# Designing a minibinder for citrate lyase acyl carrier protein

The target is the citrate lyase acyl carrier protein from Nitrobacter.

Target sequence: MSTWTLVARPEGDGIAADLTIDGGSPLTLGRVEIERLEAALENALAGVDDMYSRISCVNAGNQIVVSVDKITVAALRYDKADLMCSQLKELLAGQGTEFIG

Starting minibinder: SAAERFQREALRVLRELERARRRARRAGRRVGRPADSLRGRIIRRVVRRKLRRAFAERFGLPPNEEIERLLEELDDESLLEFGRRLRELARAA

This is the structural model for those sequences.
Amino acid sequence: MSTWTLVARPEGDGIAADLTIDGGSPLTLGRVEIERLEAALENALAGVDDMYSRISCVNAGNQIVVSVDKITVAALRYDKADLMCSQLKELLAGQGTEFIG
Amino acid sequence: SAAERFQREALRVLRELERARRRARRAGRRVGRPADSLRGRIIRRVVRRKLRRAFAERFGLPPNEEIERLLEELDDESLLEFGRRLRELARAA
């Protein structure tokens, strides 16, 4: 079962985040990438595979497969994918700086 | 109009999926309900949100009552299929 930490930090007058999955190397995400990951998760949860950018989310039935630069970084059950999507929304809205899933 | 066509096509797709579900039930096959599981509840919420967003962009109004009823009654797999079809319908409009 995958776990993660999502830690926001200011970047200029915007926002960035470090996403660490299963104790791996942090994935540093700028604002555009945070928005893309949130959108891709939402699309995949609705059955629409999203491979538009270097961040992709594919619906594999009971799991959402998250890939970055064509390397799978997580396979999330629906509730975990929904949680990550929710945390990304909160981060973009300025509603917290550290999230655990 | 494009707006009227979008509404008609969305209803047509939903009715098609409902008929398929009813045929499966009459054949005695197990048909799950979206509201019966955590996965199904998430699928329904996300698909409904995307549909409402599409209607707001086209009409400034929520989907009509029949559309909402059908979304409530469809199973997980039908909702996912509708989500995929909704993407295509929105792009065509």

All structures here are computed, as is every verdict on whether an edit strengthens, weakens or maintains binding; nothing is measured.

## The binder's second and fourth helices

What happens when the starting design takes Arg39Tyr/Ile42Leu/Leu80Met? It is predicted to bind far worse. In the original, Arg39 and Ile42 on helix 2 both lie against target Tyr78. Arg39 also hydrogen bonds to the backbone of target Gly61, Ile42 reaches target Asp79 and Asp82, and Leu80 on helix 4 rests on target Ala46. The variant cannot be placed reliably, so the loss cannot be traced to one edit.

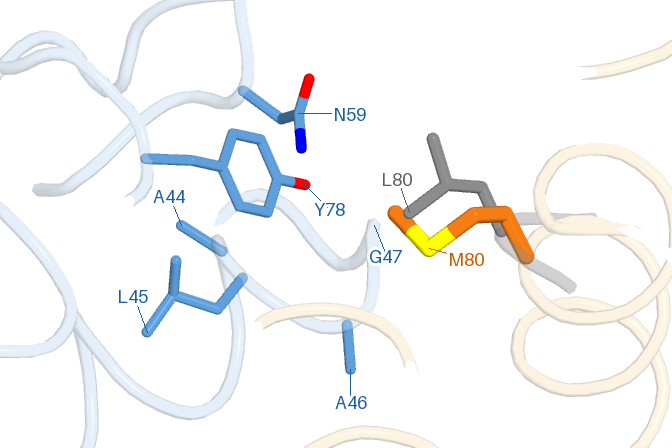
Leu80Met, laid onto the earlier design's pose near target Ala46 and Gly47, with the old side chain gray, the new one orange and target residues blue. In every panel, a dashed line is a polar contact in that particular model; the text follows the consensus of the predictions, so the two can differ.

How does Glu16Asp/Glu73Arg/Leu80Lys compare with the incumbent, the best design so far? It ranks much worse, with no dependable binding geometry. Binder Glu16 and Glu73, on helices 1 and 3, have no lasting target contact. That casts suspicion on Lys80, which brings a charge to the nonpolar contact with target Ala46, though this round does not isolate it.

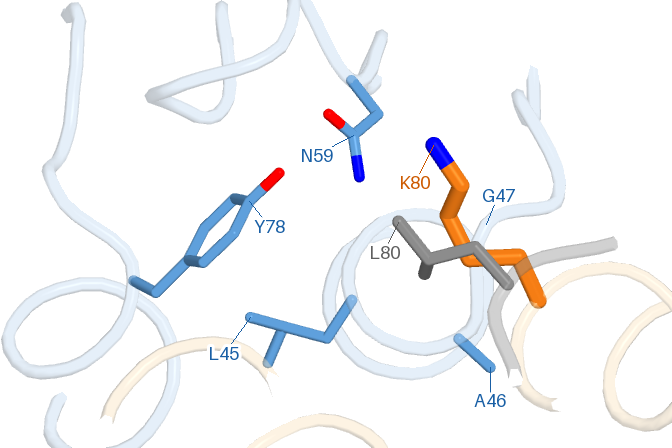
Leu80Lys with target Leu45, Ala46 and Gly47.

What about Val46Asn/Val47Leu/Arg84Gln? Predicted affinity decreases sharply. In the incumbent, binder Val46 nestles against target Glu42, Leu45 and Ala46, binder Val47 also touches that alanine, and binder Arg84 lies over target Gly47. The variant's position is uncertain, but a polar amide and a longer leucine may be poor substitutes for compact valines.

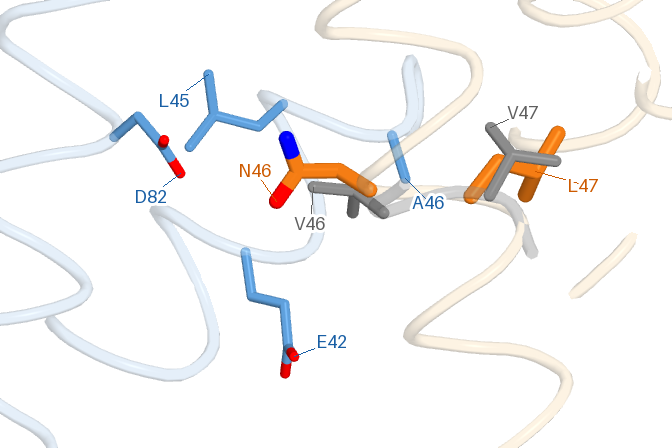
Val46Asn/Val47Leu with target Glu42, Leu45 and Ala46.

How does the design respond to Ile43Phe/Val47Ala/Leu80Ile? It becomes a far poorer predicted binder and lacks a convincing placement. Binder Ile43 originally leans on target Tyr78, while binder Val47 and Leu80 share target Ala46. All the replacements are nonpolar, which suggests that size and shape matter here as well as hydrophobicity.

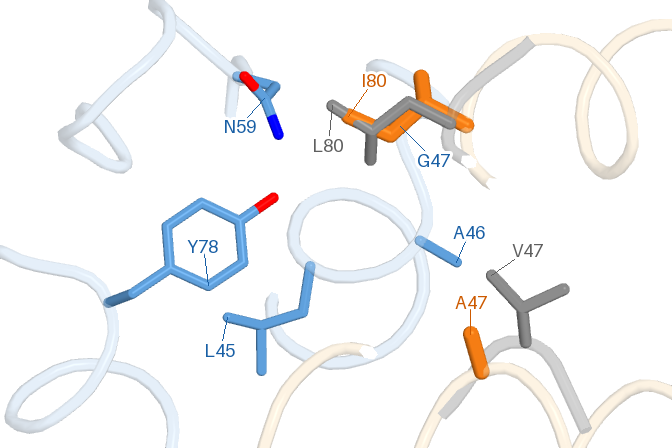
Leu80Ile/Val47Ala, overlaid on the earlier pose, with target Leu45, Ala46 and Gly47.

Where does Phe6Val/Leu38Arg/Lys50Arg/Ala56Val land? Far below the incumbent in the ranking, with no trustworthy model of the complex. Binder Leu38 originally touches target Asp79, and binder Lys50 hydrogen bonds to target Asn43 while lying across target Ala46. Arginine keeps the lysine's charge but changes its reach and bonding geometry. Binder Phe6 and Ala56 make no persistent target contact, yet could affect the fold, so the cause stays open.

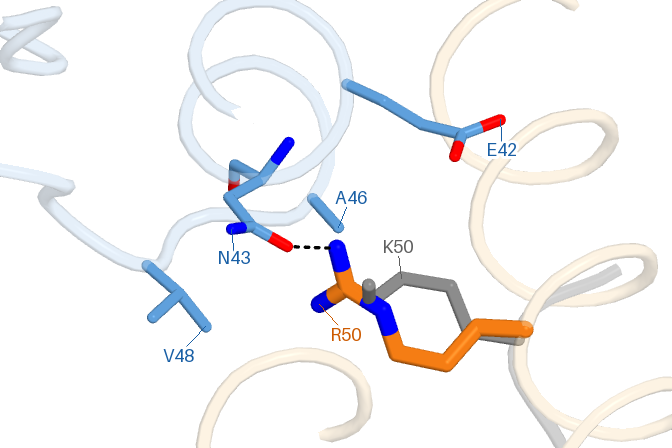
Lys50Arg with target Glu42, Asn43 and Ala46.

## Around target Tyr78 and Asp79

What does Arg39Tyr do alone? The design is expected to be a much weaker binder, and no clear pose emerges. Binder Arg39 combines a long stem that lies against target Tyr78 with a tip that donates a hydrogen bond to the target Gly61 backbone. A rigid ring probably cannot do both jobs. This edit could by itself account for the first round's result.

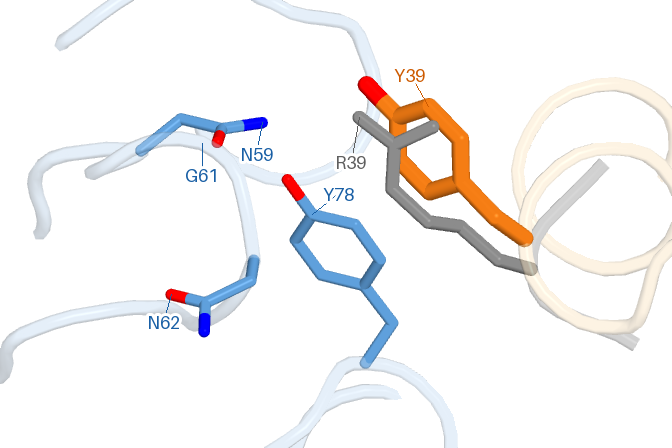
Arg39Tyr with target Gly61, Asn62 and Tyr78.

And Leu38Glu alone? Predicted affinity increases, and this design becomes the incumbent. Binder Leu38 sat against target Asp79, whereas Glu38 only grazes it, and binder Leu80 gains a contact with target Gly47. The contacts do not readily explain why an acid helps beside another acid. Glutamate may suit an exposed edge better than leucine, or allow a small shift in how the binder sits.

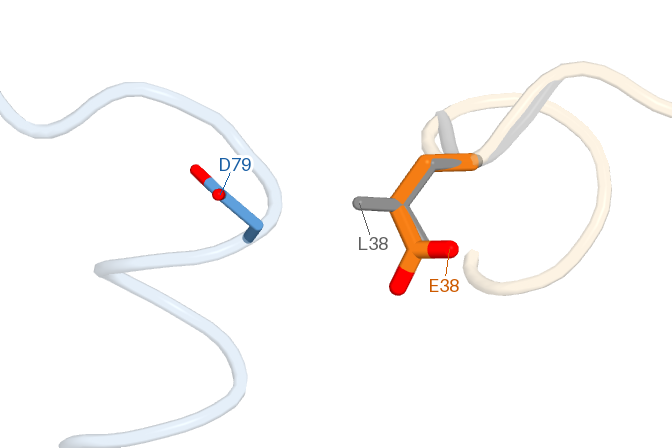
Leu38Glu with target Asp79.

## Around target Ala46, Gly47 and Val48

What comes of Gly83Ala, in helix 4? The variant is predicted to bind far worse, and its placement is unresolved. Binder Gly83 only brushes target Ala46 and Val48. Alanine usually stabilizes a helix relative to glycine, so the likely trouble is space: even a methyl group may obstruct the close approach of this helix.

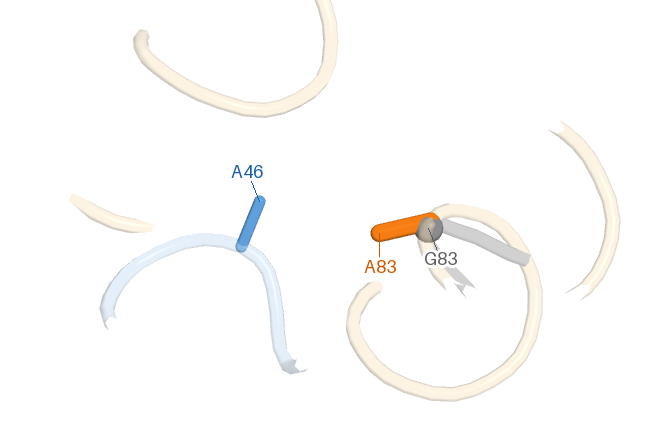
Gly83Ala, superimposed on the earlier pose, with target Ala46.

How does Arg45Glu/Lys50Arg/Arg84Leu fare? It ranks far worse, without a credible docked arrangement. In the incumbent, binder Arg45 forms a salt bridge with target Asp82, Lys50 bonds to target Asn43, and Arg84 hydrogen bonds to the backbone of target Gly47. Glu45 would face a like charge, and Leu84 has no side-chain donor. Either could hurt, as could the change at position 50.

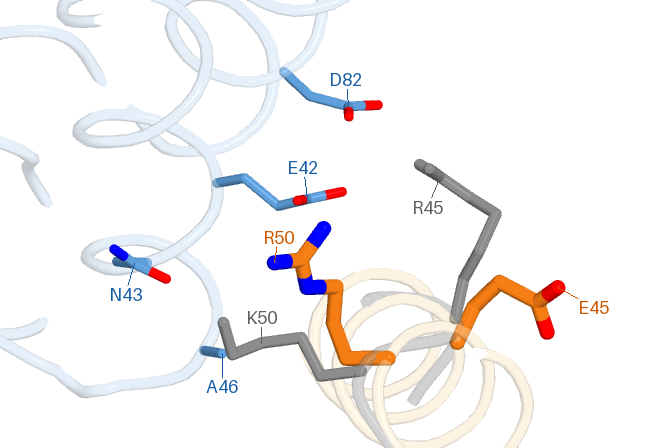
Lys50Arg/Arg45Glu, set onto the earlier pose, with target Glu42, Asn43, Ala46 and Asp82.

What is the effect of Glu16Arg/Arg87His/Ala90Arg? This design is expected to be a stronger binder and takes over as incumbent. Binder His87 lies against target Val48, as Arg87 did, while binder positions 16 and 90 have no stable target contact before or after. A compact ring may suit the valine, or the added net positive charge may suit the target's acidic surface. The contacts do not settle which edit helps.

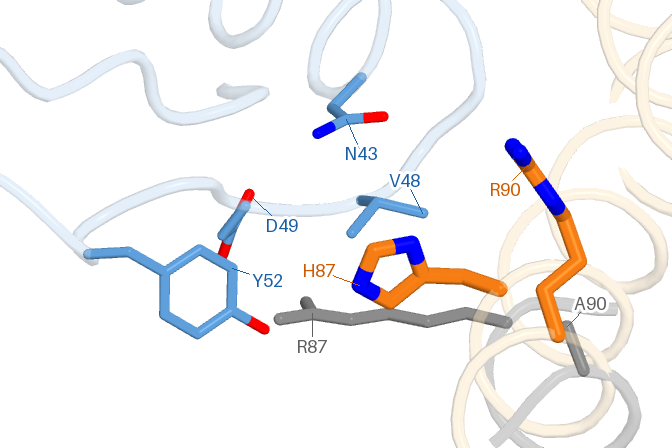
Arg87His/Ala90Arg with target Val48, Asp49 and Tyr52.

What follows from Arg45Glu/Gly83Trp/Arg84Phe/Arg91His? Predicted affinity decreases steeply, and the binder finds no well-defined position. Tryptophan takes binder position 83, where even alanine was costly, and position 45 again turns acidic opposite target Asp82. Binder Arg84 had covered target Gly47 and Val48, and Arg91 had scarcely reached target Tyr52. Crowding and repulsion are both plausible.

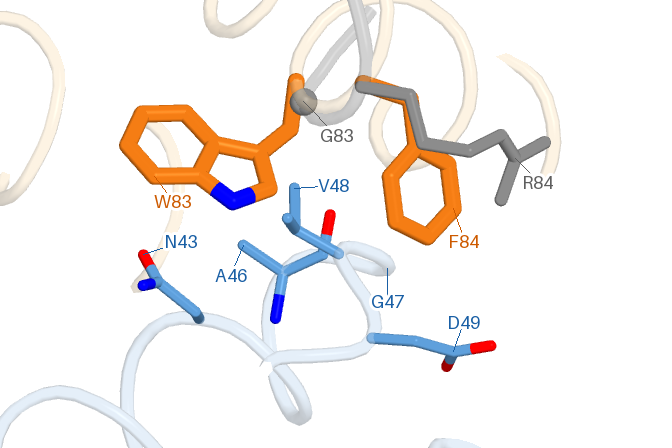
Arg84Phe/Gly83Trp, mapped onto the earlier pose, with target Ala46, Gly47 and Val48.

What does the single edit Val46Glu give? A much poorer predicted binder, with no reliable pose. Binder Val46 fits against target Glu42, Leu45 and Ala46. Glutamate would push a longer, charged side chain into that snug spot, next to a target acid. Taken with the earlier variant containing Asn46, this hints that the valine's compact, branched shape matters.

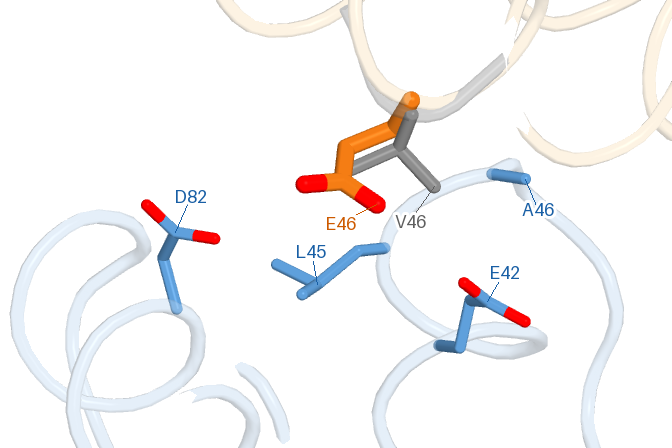
Val46Glu with target Glu42, Leu45, Ala46 and Asp82.

## Along the target's two helices

How does Glu38Tyr/Arg53Asn/Leu80Val/Arg91Glu rank? Far worse, and the model cannot settle on a complex. Asn53 lacks the charge behind binder Arg53's salt bridge to target Glu42, and Val80 is shorter than the leucine that spans target Ala46 and Gly47. The round also replaces binder Glu38, which in this incumbent touches target Asp79 despite their like charges, and Arg91, at the fringe near target Tyr52. Their separate effects are unknown.

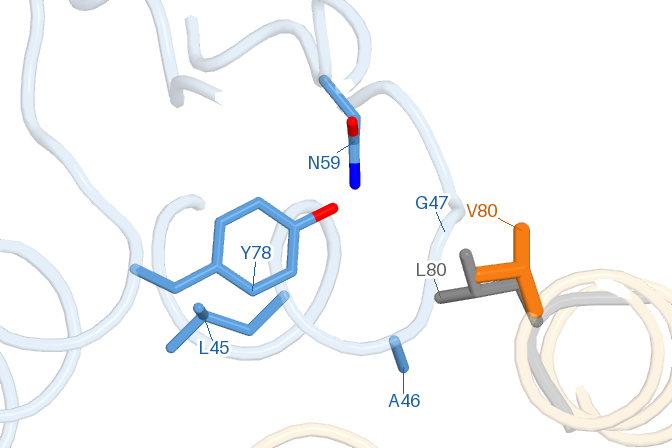
Leu80Val with target Leu45, Ala46 and Gly47.

What does Arg39Phe bring? The design is predicted to bind much worse and has no assured placement. In the incumbent, binder Arg39 hydrogen bonds to target Asn62 as well as the Gly61 backbone, and lies against target Asn62 and Tyr78. Phenylalanine offers surface but no side-chain hydrogen bonds. Since tyrosine also does badly, the site seems to prefer a long, flexible donor to a ring.

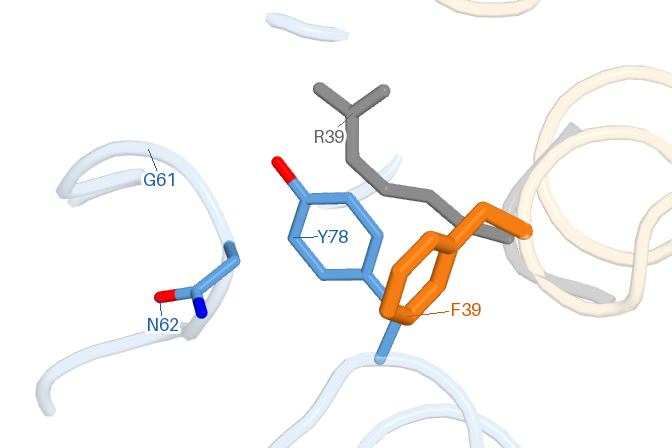
Arg39Phe with target Gly61, Asn62 and Tyr78.

What becomes of the incumbent with Glu38Asn/Arg45Pro/Arg91Trp? It is expected to be a far weaker binder, with its orientation left in doubt. Proline cannot reproduce binder Arg45's salt bridge to target Asp82 and tends to disrupt a helix, making it the leading suspect. The edits beside target Asp79 and Tyr52, at binder positions 38 and 91, may also contribute.

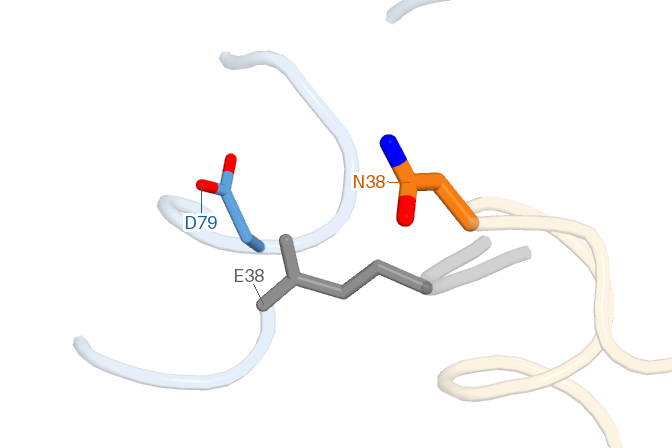
Glu38Asn with target Asp79.

And what if the only edit is Arg45Ala? Predicted affinity decreases greatly. The salt bridge to target Asp82 disappears, and binder Ala45 keeps no regular contact with the target. Binder Arg39 also loses its hydrogen bond and packing with target Asn62. Because alanine is comfortable in a helix, the missing charge pair is the probable cause, which fits the variants carrying glutamate or proline here.

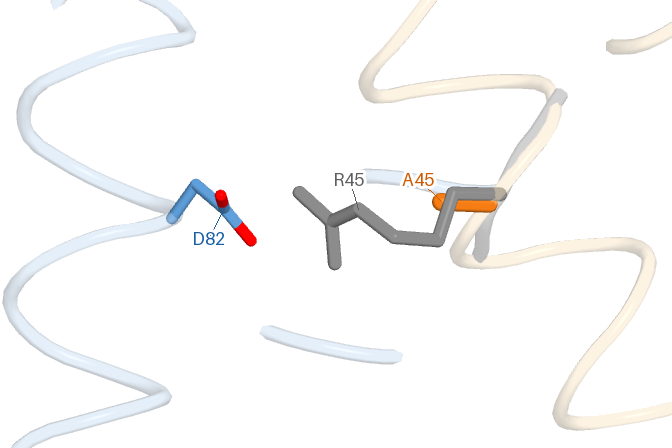
Arg45Ala with target Asp82.

How does Arg29Glu/Val46Thr/Phe55Met/Arg85Ser turn out? It ranks better and is carried forward as the incumbent. Binder Thr46 keeps valine's contacts with target Glu42, Leu45 and Ala46, perhaps because threonine, unlike asparagine or glutamate, shares its shape. The other edits, in a loop and helices 2 and 4, make no sustained target contact, and binder Arg39 gives up its hydrogen bond to target Asn62. These contacts do not explain the gain, and no single edit can claim it.

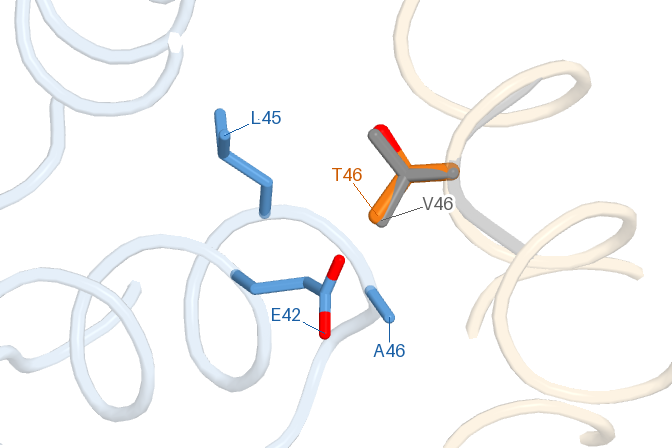
Val46Thr with target Glu42, Leu45 and Ala46.

What results from Arg39Tyr/Arg49Gln/Lys50Ile? A far poorer predicted binder. Binder Tyr39 still touches target Tyr78 but loses the Gly61 hydrogen bond and the Asn62 contact. Binder Gln49 hydrogen bonds to target Lys89, relieving a like-charge pairing, but forfeits the salt bridge to target Glu42. Binder Ile50 stays against that glutamate while losing target Asn43 and Ala46. The new bond evidently does not repay these losses, although Arg39Tyr was already damaging alone.

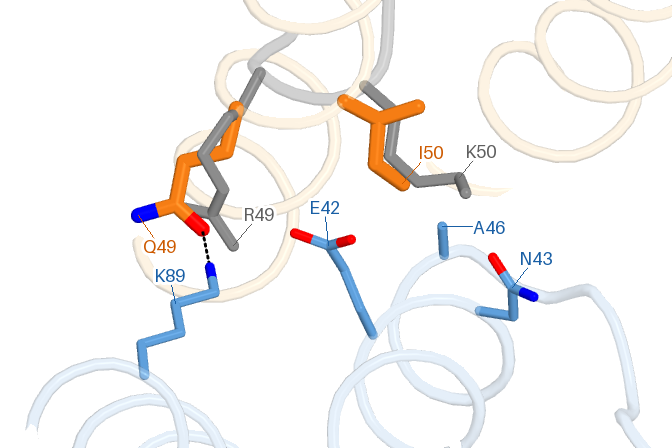
Lys50Ile/Arg49Gln with target Glu42, Asn43, Ala46 and Lys89.

## The interface as a whole

The best design overall carries Glu16Arg/Arg29Glu/Leu38Glu/Val46Thr/Phe55Met/Arg85Ser/Arg87His/Ala90Arg. It ranks far better than the start, and its interface is predicted with confidence.

Its sequence: SAAERFQREALRVLRRLERARRRARRAGERVGRPADSERGRIIRRTVRRKLRRAMAERFGLPPNEEIERLLEELDDESLLEFGRSLHELRRAA

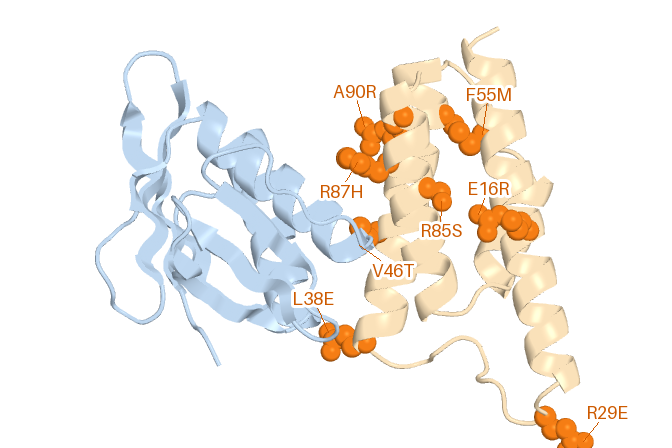
The whole final complex, with the target pale blue, the binder pale orange and side chains that differ from the start as orange spheres.

What, then, does this target want? The predictions favor a binder helix 2 rich in long, positive side chains. Single edits most clearly support Arg39, bonding to the target Gly61 backbone beside Tyr78, and Arg45, pairing with target Asp82. Binder Arg49 and Arg53 pair with target Glu42, and Lys50 bonds to target Asn43, though these were only changed alongside other edits.

For packing, the predictions favor compact valine or threonine at binder position 46 and glycine at 83. The best design also retains Ile42 and Ile43 against target Tyr78, Val47 and Leu80 against target Ala46, and Arg84 over target Gly47, none tested alone. At the edges, glutamate is preferred to leucine at binder position 38, and His87 is accommodated against target Val48, ending with a hydrogen bond to target Tyr52.

The predictions argue against aromatic rings at binder position 39, losing the positive charge at 45, a long acidic side chain at 46, and any added bulk at 83.